# Editing an antibody against a bacterial carrier domain-containing protein

The target was a bacterial carrier domain-containing protein: MSNSADRLRQAADSEDEIEHVILGHIKADFVADAACELHPETSLEGVVDSTAIMELVVWIEGVFGFTVELDDITPDNFGSVRQLARWIARNTNRKGC

The starting Fv had these heavy (HC) and light (LC) chains, each numbered sequentially: VH: QVQLQQSDAELVKPGASVKISCKASGYTLTSSLMHWVKQKPEQGLEWIGYIRISDGETKYNEKFKGKATLTADKSSSTAYMQLNSLTSEDSAVYFCKMGSILYWGQGTTLTVSS VL: DIVMTQSQKFMSTSLGNRVSVTCKASQNVDFYLAWFQQKPGQSPKTLIYSASFLISGVPDRFTGSGSGTDFTLTINNVQSEDLAEYFCQQYDSLPWTFGGGTKLEIK

The predicted pose of the binder on its target:
Amino acid sequence: MSNSADRLRQAADSEDEIEHVILGHIKADFVADAACELHPETSLEGVVDSTAIMELVVWIEGVFGFTVELDDITPDNFGSVRQLARWIARNTNRKGC
Amino acid sequence: QVQLQQSDAELVKPGASVKISCKASGYTLTSSLMHWVKQKPEQGLEWIGYIRISDGETKYNEKFKGKATLTADKSSSTAYMQLNSLTSEDSAVYFCKMGSILYWGQGTTLTVSS
Amino acid sequence: DIVMTQSQKFMSTSLGNRVSVTCKASQNVDFYLAWFQQKPGQSPKTLIYSASFLISGVPDRFTGSGSGTDFTLTINNVQSEDLAEYFCQQYDSLPWTFGGGTKLEIK
Repeated sequence: MSNSADRLRQAADSEDEIEHVILGHIKADFVADAACELHPETSLEGVVDSTAIMELVVWIEGVFGFTVELDDITPDNFGSVRQLARWIARNTNRKGC
Repeated sequence: QVQLQQSDAELVKPGASVKISCKASGYTLTSSLMHWVKQKPEQGLEWIGYIRISDGETKYNEKFKGKATLTADKSSSTAYMQLNSLTSEDSAVYFCKMGSILYWGQGTTLTVSS
Repeated sequence: DIVMTQSQKFMSTSLGNRVSVTCKASQNVDFYLAWFQQKPGQSPKTLIYSASFLISGVPDRFTGSGSGTDFTLTINNVQSEDLAEYFCQQYDSLPWTFGGGTKLEIK
């Protein structure tokens, strides 16, 4: 349904919910071995490579419904899951006002 | 959007081997993992293992070591699962799943019959 | 391996009712819990990730709750198209493990 993306953005207003979704995606898609604990504060630099980052961007655009520009892919925004979730929340709140 | 297309149903005899394919299309090859899942009506769903199509890295559920062999062809974005020494216990529907949470293949039914 | 238990194999309900499907993990899986719907002859469809995160295209009468070891999928205002089997799955650690399923029927 076309309005599911709007509901998703509203339901995921909490940074914690966005963190959980991103962590789950990374654990399933890129780091399936549970021996390596991944926390919201963990640096993504050692967890995912540049190819995986671009795949993550495509996934973010599909799930959260906004376009990620090259200038958005910075250490401040993509340094950790916590930073990424905060950035996503700002972008969904800004567009939903 | 990734689409996963699996090979057709198979009818095979005990002791044989079969190779099931799963082709990914939509967007290109990834660092992502392709997972394989077995489903039997009375036994539910079981995770078999994964392969990363880009580099061939694999991990197996201990229950399926020796039974299943996962391979991939990066150039065609296709993953394969070979099942060896087939018995009636291997009769099931087999799914591939990329992105583990979101995308499932349509399933490949394997019937092992004497 | 983490054992996922759905203690109710079958549930019956009437259209418009509210039903709850439960799932218990043998150890803490935090919020790494997904719910799937499967109709006969079809591949599973994902309803919920991260215990409570509703996937795009899923009606909002589906809700997920819980964390740690005890999880619930709730279907409000059950519709005829909700007649299916529902599975939980943990993805906290490998091997991935699934609940045995709960078949929802109308009585």

All structures and binding outcomes here were predicted by a model, not measured in experiments.

## LC Y32D and F53V

We began by replacing LC Tyr32, which lay against target Leu23, Gly24 and Lys27, and LC Phe53, which covered target Val21 and Val63. The candidate badly underperformed the starting design in silico, leaving that design as the parent sequence. No reliable complex emerged, perhaps because too much aromatic packing was lost.

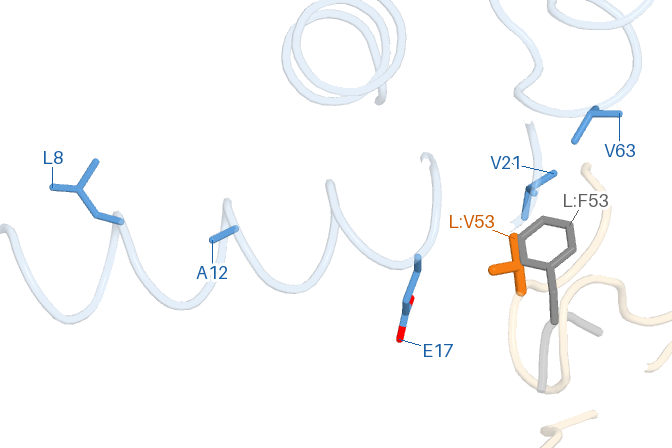
LC F53V near target Val21 and Val63, with the old side chain gray, the new one orange and target residues blue. Only one of the repeated predictions is pictured each time, with dashes for its possible hydrogen bonds; only those that persist from model to model count as bonds in the text.

## HC G99L and LC F31G

HC Gly99 made a backbone hydrogen bond to target Asp29, and LC Phe31 rested on target His20. These edits were expected to enhance affinity, and the candidate became the parent sequence.

HC Leu99 kept the bond and reached target Val58 and Trp59, plausibly burying a hydrophobic patch that glycine could not cover. With the LC ring gone, target His20 gained contacts with LC Asp30, Tyr32 and Ser50. Either edit could have supplied the benefit.

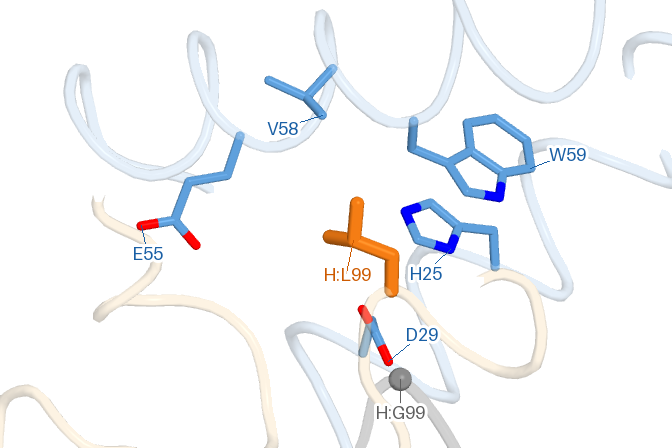
HC G99L with target Asp29, Val58 and Trp59.

## HC T30K and R52F, LC F53R and S56V

HC Thr30 and Arg52 hydrogen-bonded to target Glu55 and Phe30, respectively. LC Phe53 touched target Glu17, Val21, Val63 and Phe64, and LC Ser56 shared a backbone bond with target Val63. By the score, this candidate was far inferior to the parent sequence. It could not be placed confidently; putting charge against a largely nonpolar patch was one possible cause.

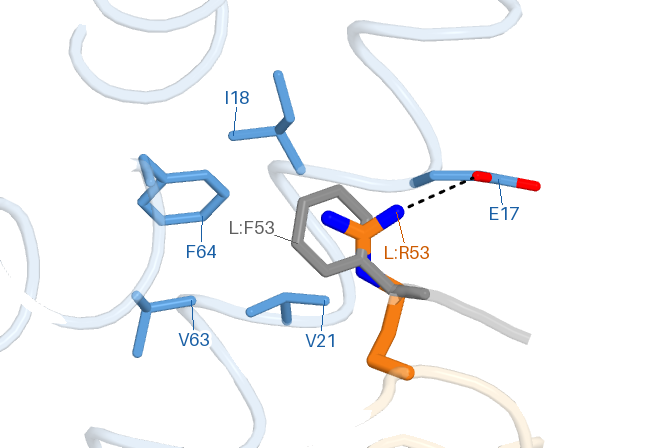
LC F53R with target Glu17, Val21, Val63 and Phe64.

## LC G31Q and I55L

LC Gly31 only grazed target His20, as LC Ile55 did target Gly62 and Val63. The pair was expected to hurt. LC Gln31 hydrogen-bonded to target His20, but LC Asp30 and Ser50 lost their bonds to it, suggesting a poor trade. LC Leu55 made no lasting contact.

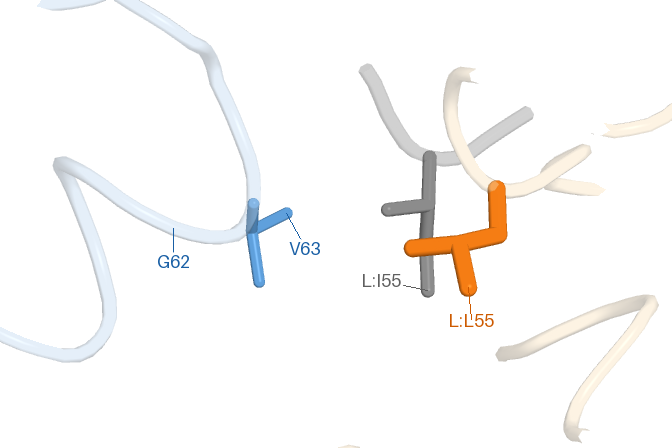
LC I55L beside target Gly62 and Val63.

## HC T28H and L29S, LC Y91T and D92Y

HC Thr28 brushed target Glu55, which HC Leu29 packed against. LC Tyr91 covered target Gly24, and LC Asp92 formed a salt bridge with target Lys27. The edits were expected to reduce affinity. HC Ser29 gained a hydrogen bond to target Glu55, but the other edited positions disengaged, which probably outweighed it.

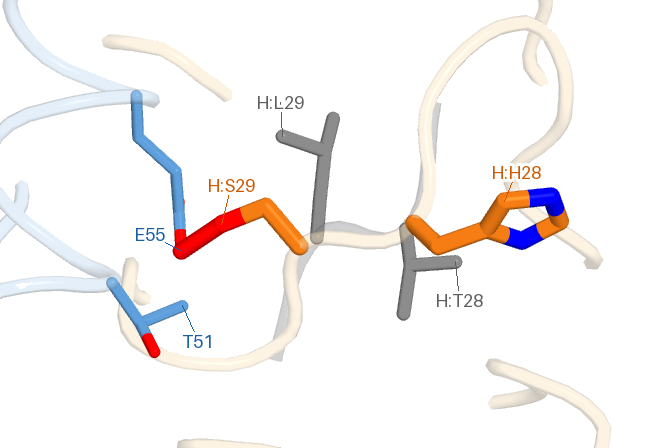
HC L29S and T28H near target Thr51 and Glu55.

## HC S100A, LC G31N and Y32S

HC Ser100 contacted target His25 and Asp29. LC Gly31 skimmed target His20, while LC Tyr32 lay across that histidine and target Gly24. This candidate underperformed the parent sequence in silico. HC Ala100 kept only its backbone bond to target Asp29, both LC positions lost contact, and the bonds to target His20 disappeared. The smaller side chains at HC 100 and LC 32 may have left the helix poorly covered.

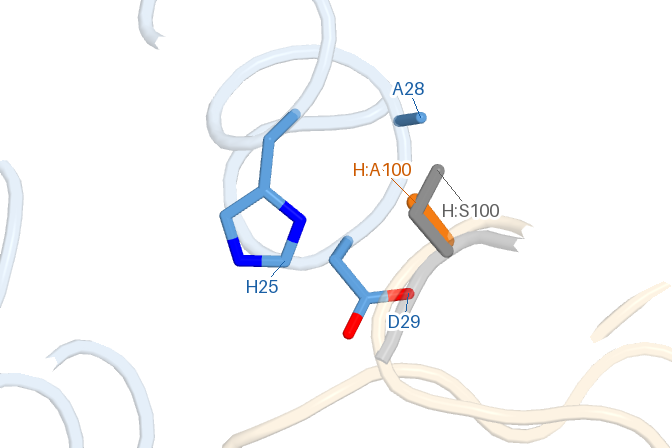
HC S100A with target His25, Ala28 and Asp29.

## HC S32T and L33F, LC L94Q

HC Ser32 contacted target Phe30 and Glu55, HC Leu33 met target Asp29 and Ala32, and LC Leu94 just reached that alanine. Predicted affinity was about unchanged, so the parent sequence stayed. HC Phe33 spread across target Ala28 through Ala32 and HC Thr32 added packing, but HC Arg52 lost its bond to target Phe30, possibly cancelling the gains.

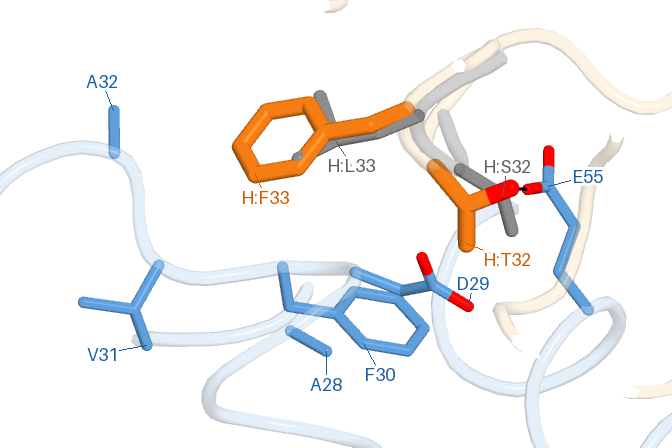
HC L33F and S32T with target Ala28 through Ala32 and Glu55.

## HC Y50W, S100I, L102P and Y103K

HC Tyr50 touched target Ala32, and HC Ser100 met target His25 and Asp29. HC Leu102 covered target Trp59, Gly62 and Val63, while HC Tyr103 grazed target Val58. The result was inferior by the score. The binder shifted, and although HC Ile100 found new packing, HC Pro102 lost the leucine's contacts. Proline's constrained backbone may have reshaped the loop.

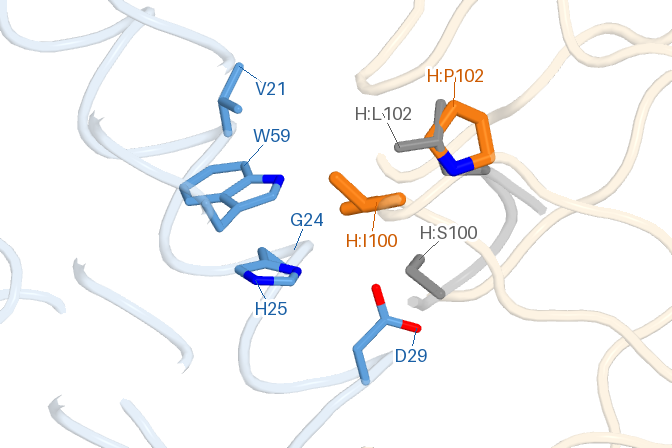
HC S100I and L102P near target Gly24, His25 and Trp59, with the old binder overlaid on the new pose.

## HC S32G and L102F

HC Ser32 hydrogen-bonded to target Glu55 through both side chain and backbone, and HC Leu102 sat on target Trp59, Gly62 and Val63. These edits were expected to reduce affinity sharply. HC Gly32 retained only the backbone bond, HC Phe102 lost target Trp59, and HC Leu99 slipped off target Val58. The missing hydroxyl, an ill-fitting ring or both could have been responsible.

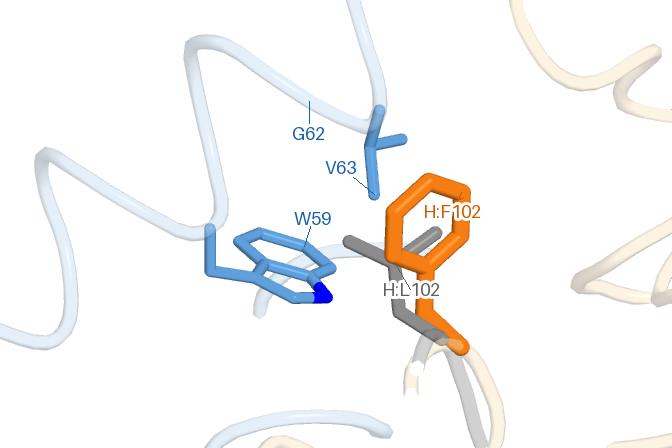
HC L102F with target Trp59, Gly62 and Val63.

## HC L33F and M34N, LC D30E and L94Q

HC Leu33 touched target Asp29 and Ala32, while HC Met34 had no stable target contact. LC Asp30's backbone bonded to target His20, and LC Leu94 brushed target Ala32. This candidate outperformed the parent sequence in silico and replaced it.

HC Phe33 again spanned target Ala28 through Ala32, and LC Glu30 kept the backbone bond, although LC Asp92 lost its salt bridge. HC Asn34 and LC Gln94 stayed off the target. Unlike in the earlier HC L33F candidate, HC Arg52 held its bond, which may have mattered.

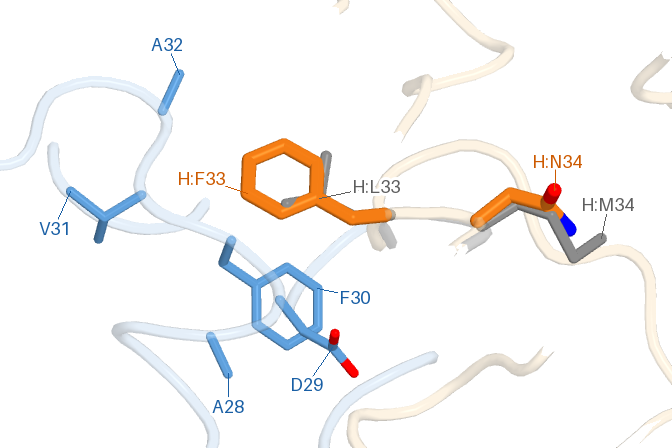
HC L33F and M34N beside target Ala28 through Ala32.

## HC T28V and F33L

HC Thr28 lightly touched target Glu55, and HC Phe33 covered target Ala28 through Ala32. The candidate roughly tied with the parent sequence by the score and was not kept. HC Val28 remained peripheral, while HC Leu33 held only target Asp29, backbone bond included. The ring's wider footprint therefore seemed dispensable.

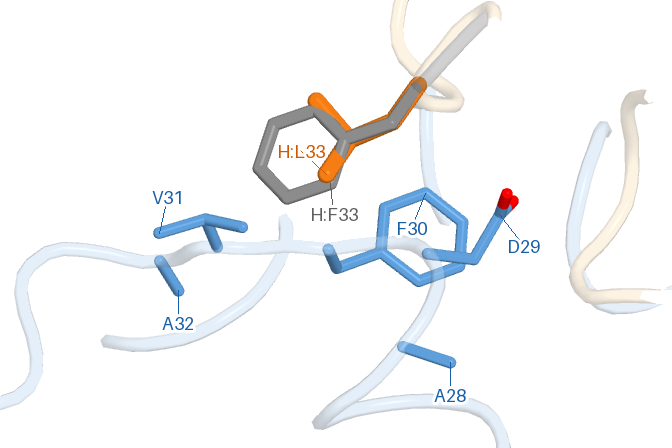
HC F33L beside target Ala28 through Ala32.

## HC S32T and I101S, LC D92E

HC Ser32 engaged target Phe30 and Glu55; neither HC Ile101 nor LC Asp92 now made steady target contact. Together the edits were expected to help, and they entered the parent sequence.

HC Thr32 preserved the bonds to target Glu55 and also packed against it, as suits a hydroxyl with a neighboring methyl. HC Ser100 gained a bond to target His25, and LC Ile55 settled on target Val63. The other edited residues stayed out of contact but might have contributed indirectly.

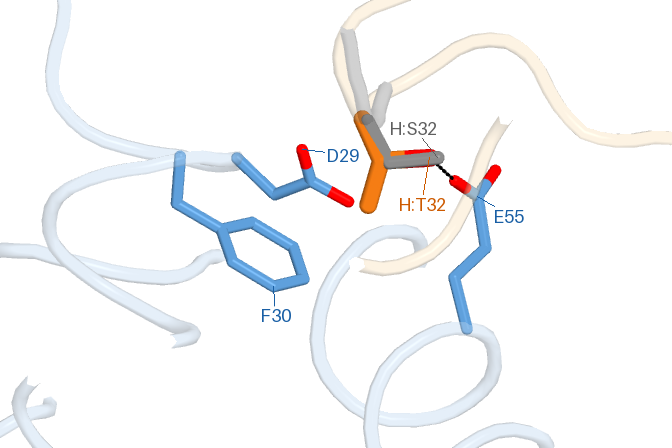
HC S32T with target Asp29, Phe30 and Glu55.

## LC L33V, I55L and W96H

LC Leu33 had no stable target contact, LC Ile55 touched target Val63, and LC Trp96 touched target Ala28. The edits were expected neither to help nor to hurt, and were not retained. The replacements kept the same partners, which likely explained the tie.

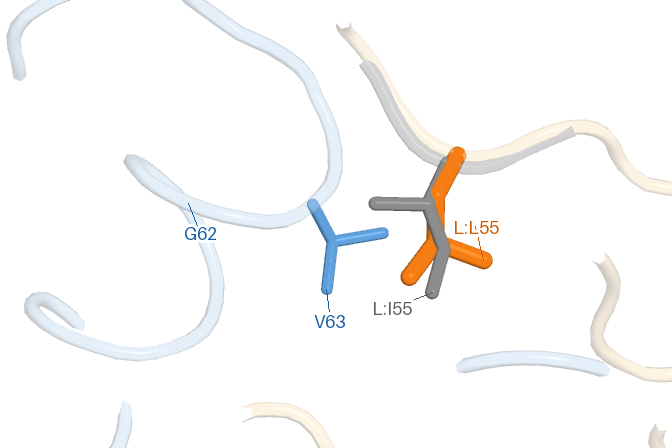
LC I55L near target Gly62 and Val63.

## LC I55L and W96H

We next saw the same edits to LC Ile55 and Trp96, the partners of target Val63 and Ala28, without LC L33V. Performance in silico again matched the parent sequence, which stayed. Both contacts persisted, and LC L33V appeared to have made little difference.

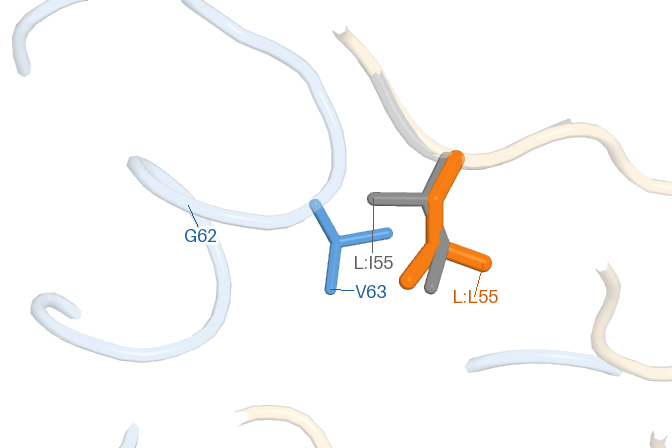
LC I55L with target Gly62 and Val63.

## HC Y27F, S31R, F33Y and L99Y

HC Tyr27 packed against target Met54 and Val58, and HC Ser31 met target Ala52 and Glu55. HC Phe33 spanned target Ala28 through Ala32, while HC Leu99 covered target Val58 and Trp59. The candidate was inferior to the parent sequence by the score.

HC Arg31 gained a salt bridge to target Asp49, and HC Tyr99 bonded to target Glu55. However, HC Phe27 and Tyr99 lost the hydrophobic contacts, and HC Tyr33 lost its backbone bond and most packing. The new polar contacts apparently could not compensate.

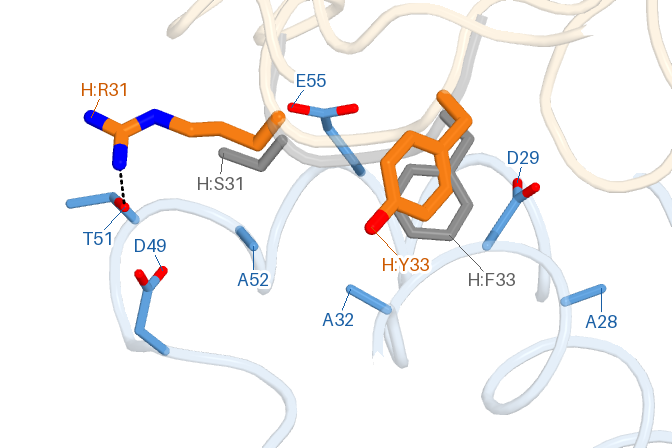
HC F33Y and S31R with target Asp29, Asp49, Ala52 and Glu55.

## What the predictions favored

The best design carried HC S32T, L33F, M34N, G99L and I101S with LC D30E, F31G, D92E and L94Q. It was far superior to the start by the score, with a confidently modelled interface.

Its sequence was: VH: QVQLQQSDAELVKPGASVKISCKASGYTLTSTFNHWVKQKPEQGLEWIGYIRISDGETKYNEKFKGKATLTADKSSSTAYMQLNSLTSEDSAVYFCKMLSSLYWGQGTTLTVSS VL: DIVMTQSQKFMSTSLGNRVSVTCKASQNVEGYLAWFQQKPGQSPKTLIYSASFLISGVPDRFTGSGSGTDFTLTINNVQSEDLAEYFCQQYESQPWTFGGGTKLEIK

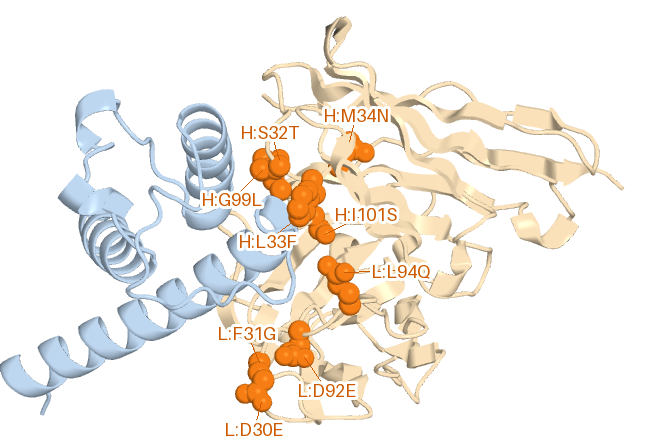
The final complex, with the target pale blue, the binder pale orange and changed side chains as orange spheres.

Because edits came in groups, these preferences remained inferences. On the HC, the predictions favored leucines at 99 and 102 against the hydrophobic surface around target Trp59. They also favored small hydroxyl side chains at HC 32 and 100, facing target Glu55 and His25, and phenylalanine or leucine at HC 33, backbone-bonded to target Asp29.

On the LC, they favored tyrosines at 32 and 91 over target Gly24, phenylalanine at 53 against target Val21 and Phe64, and glycine at 31, leaving room around target His20. LC 55 and 96 tolerated leucine and histidine.

The predictions disfavored candidates that stripped the aromatics from LC 32, 53 or 91, put rings at HC 99 or 102, or traded hydrophobic packing for isolated polar contacts.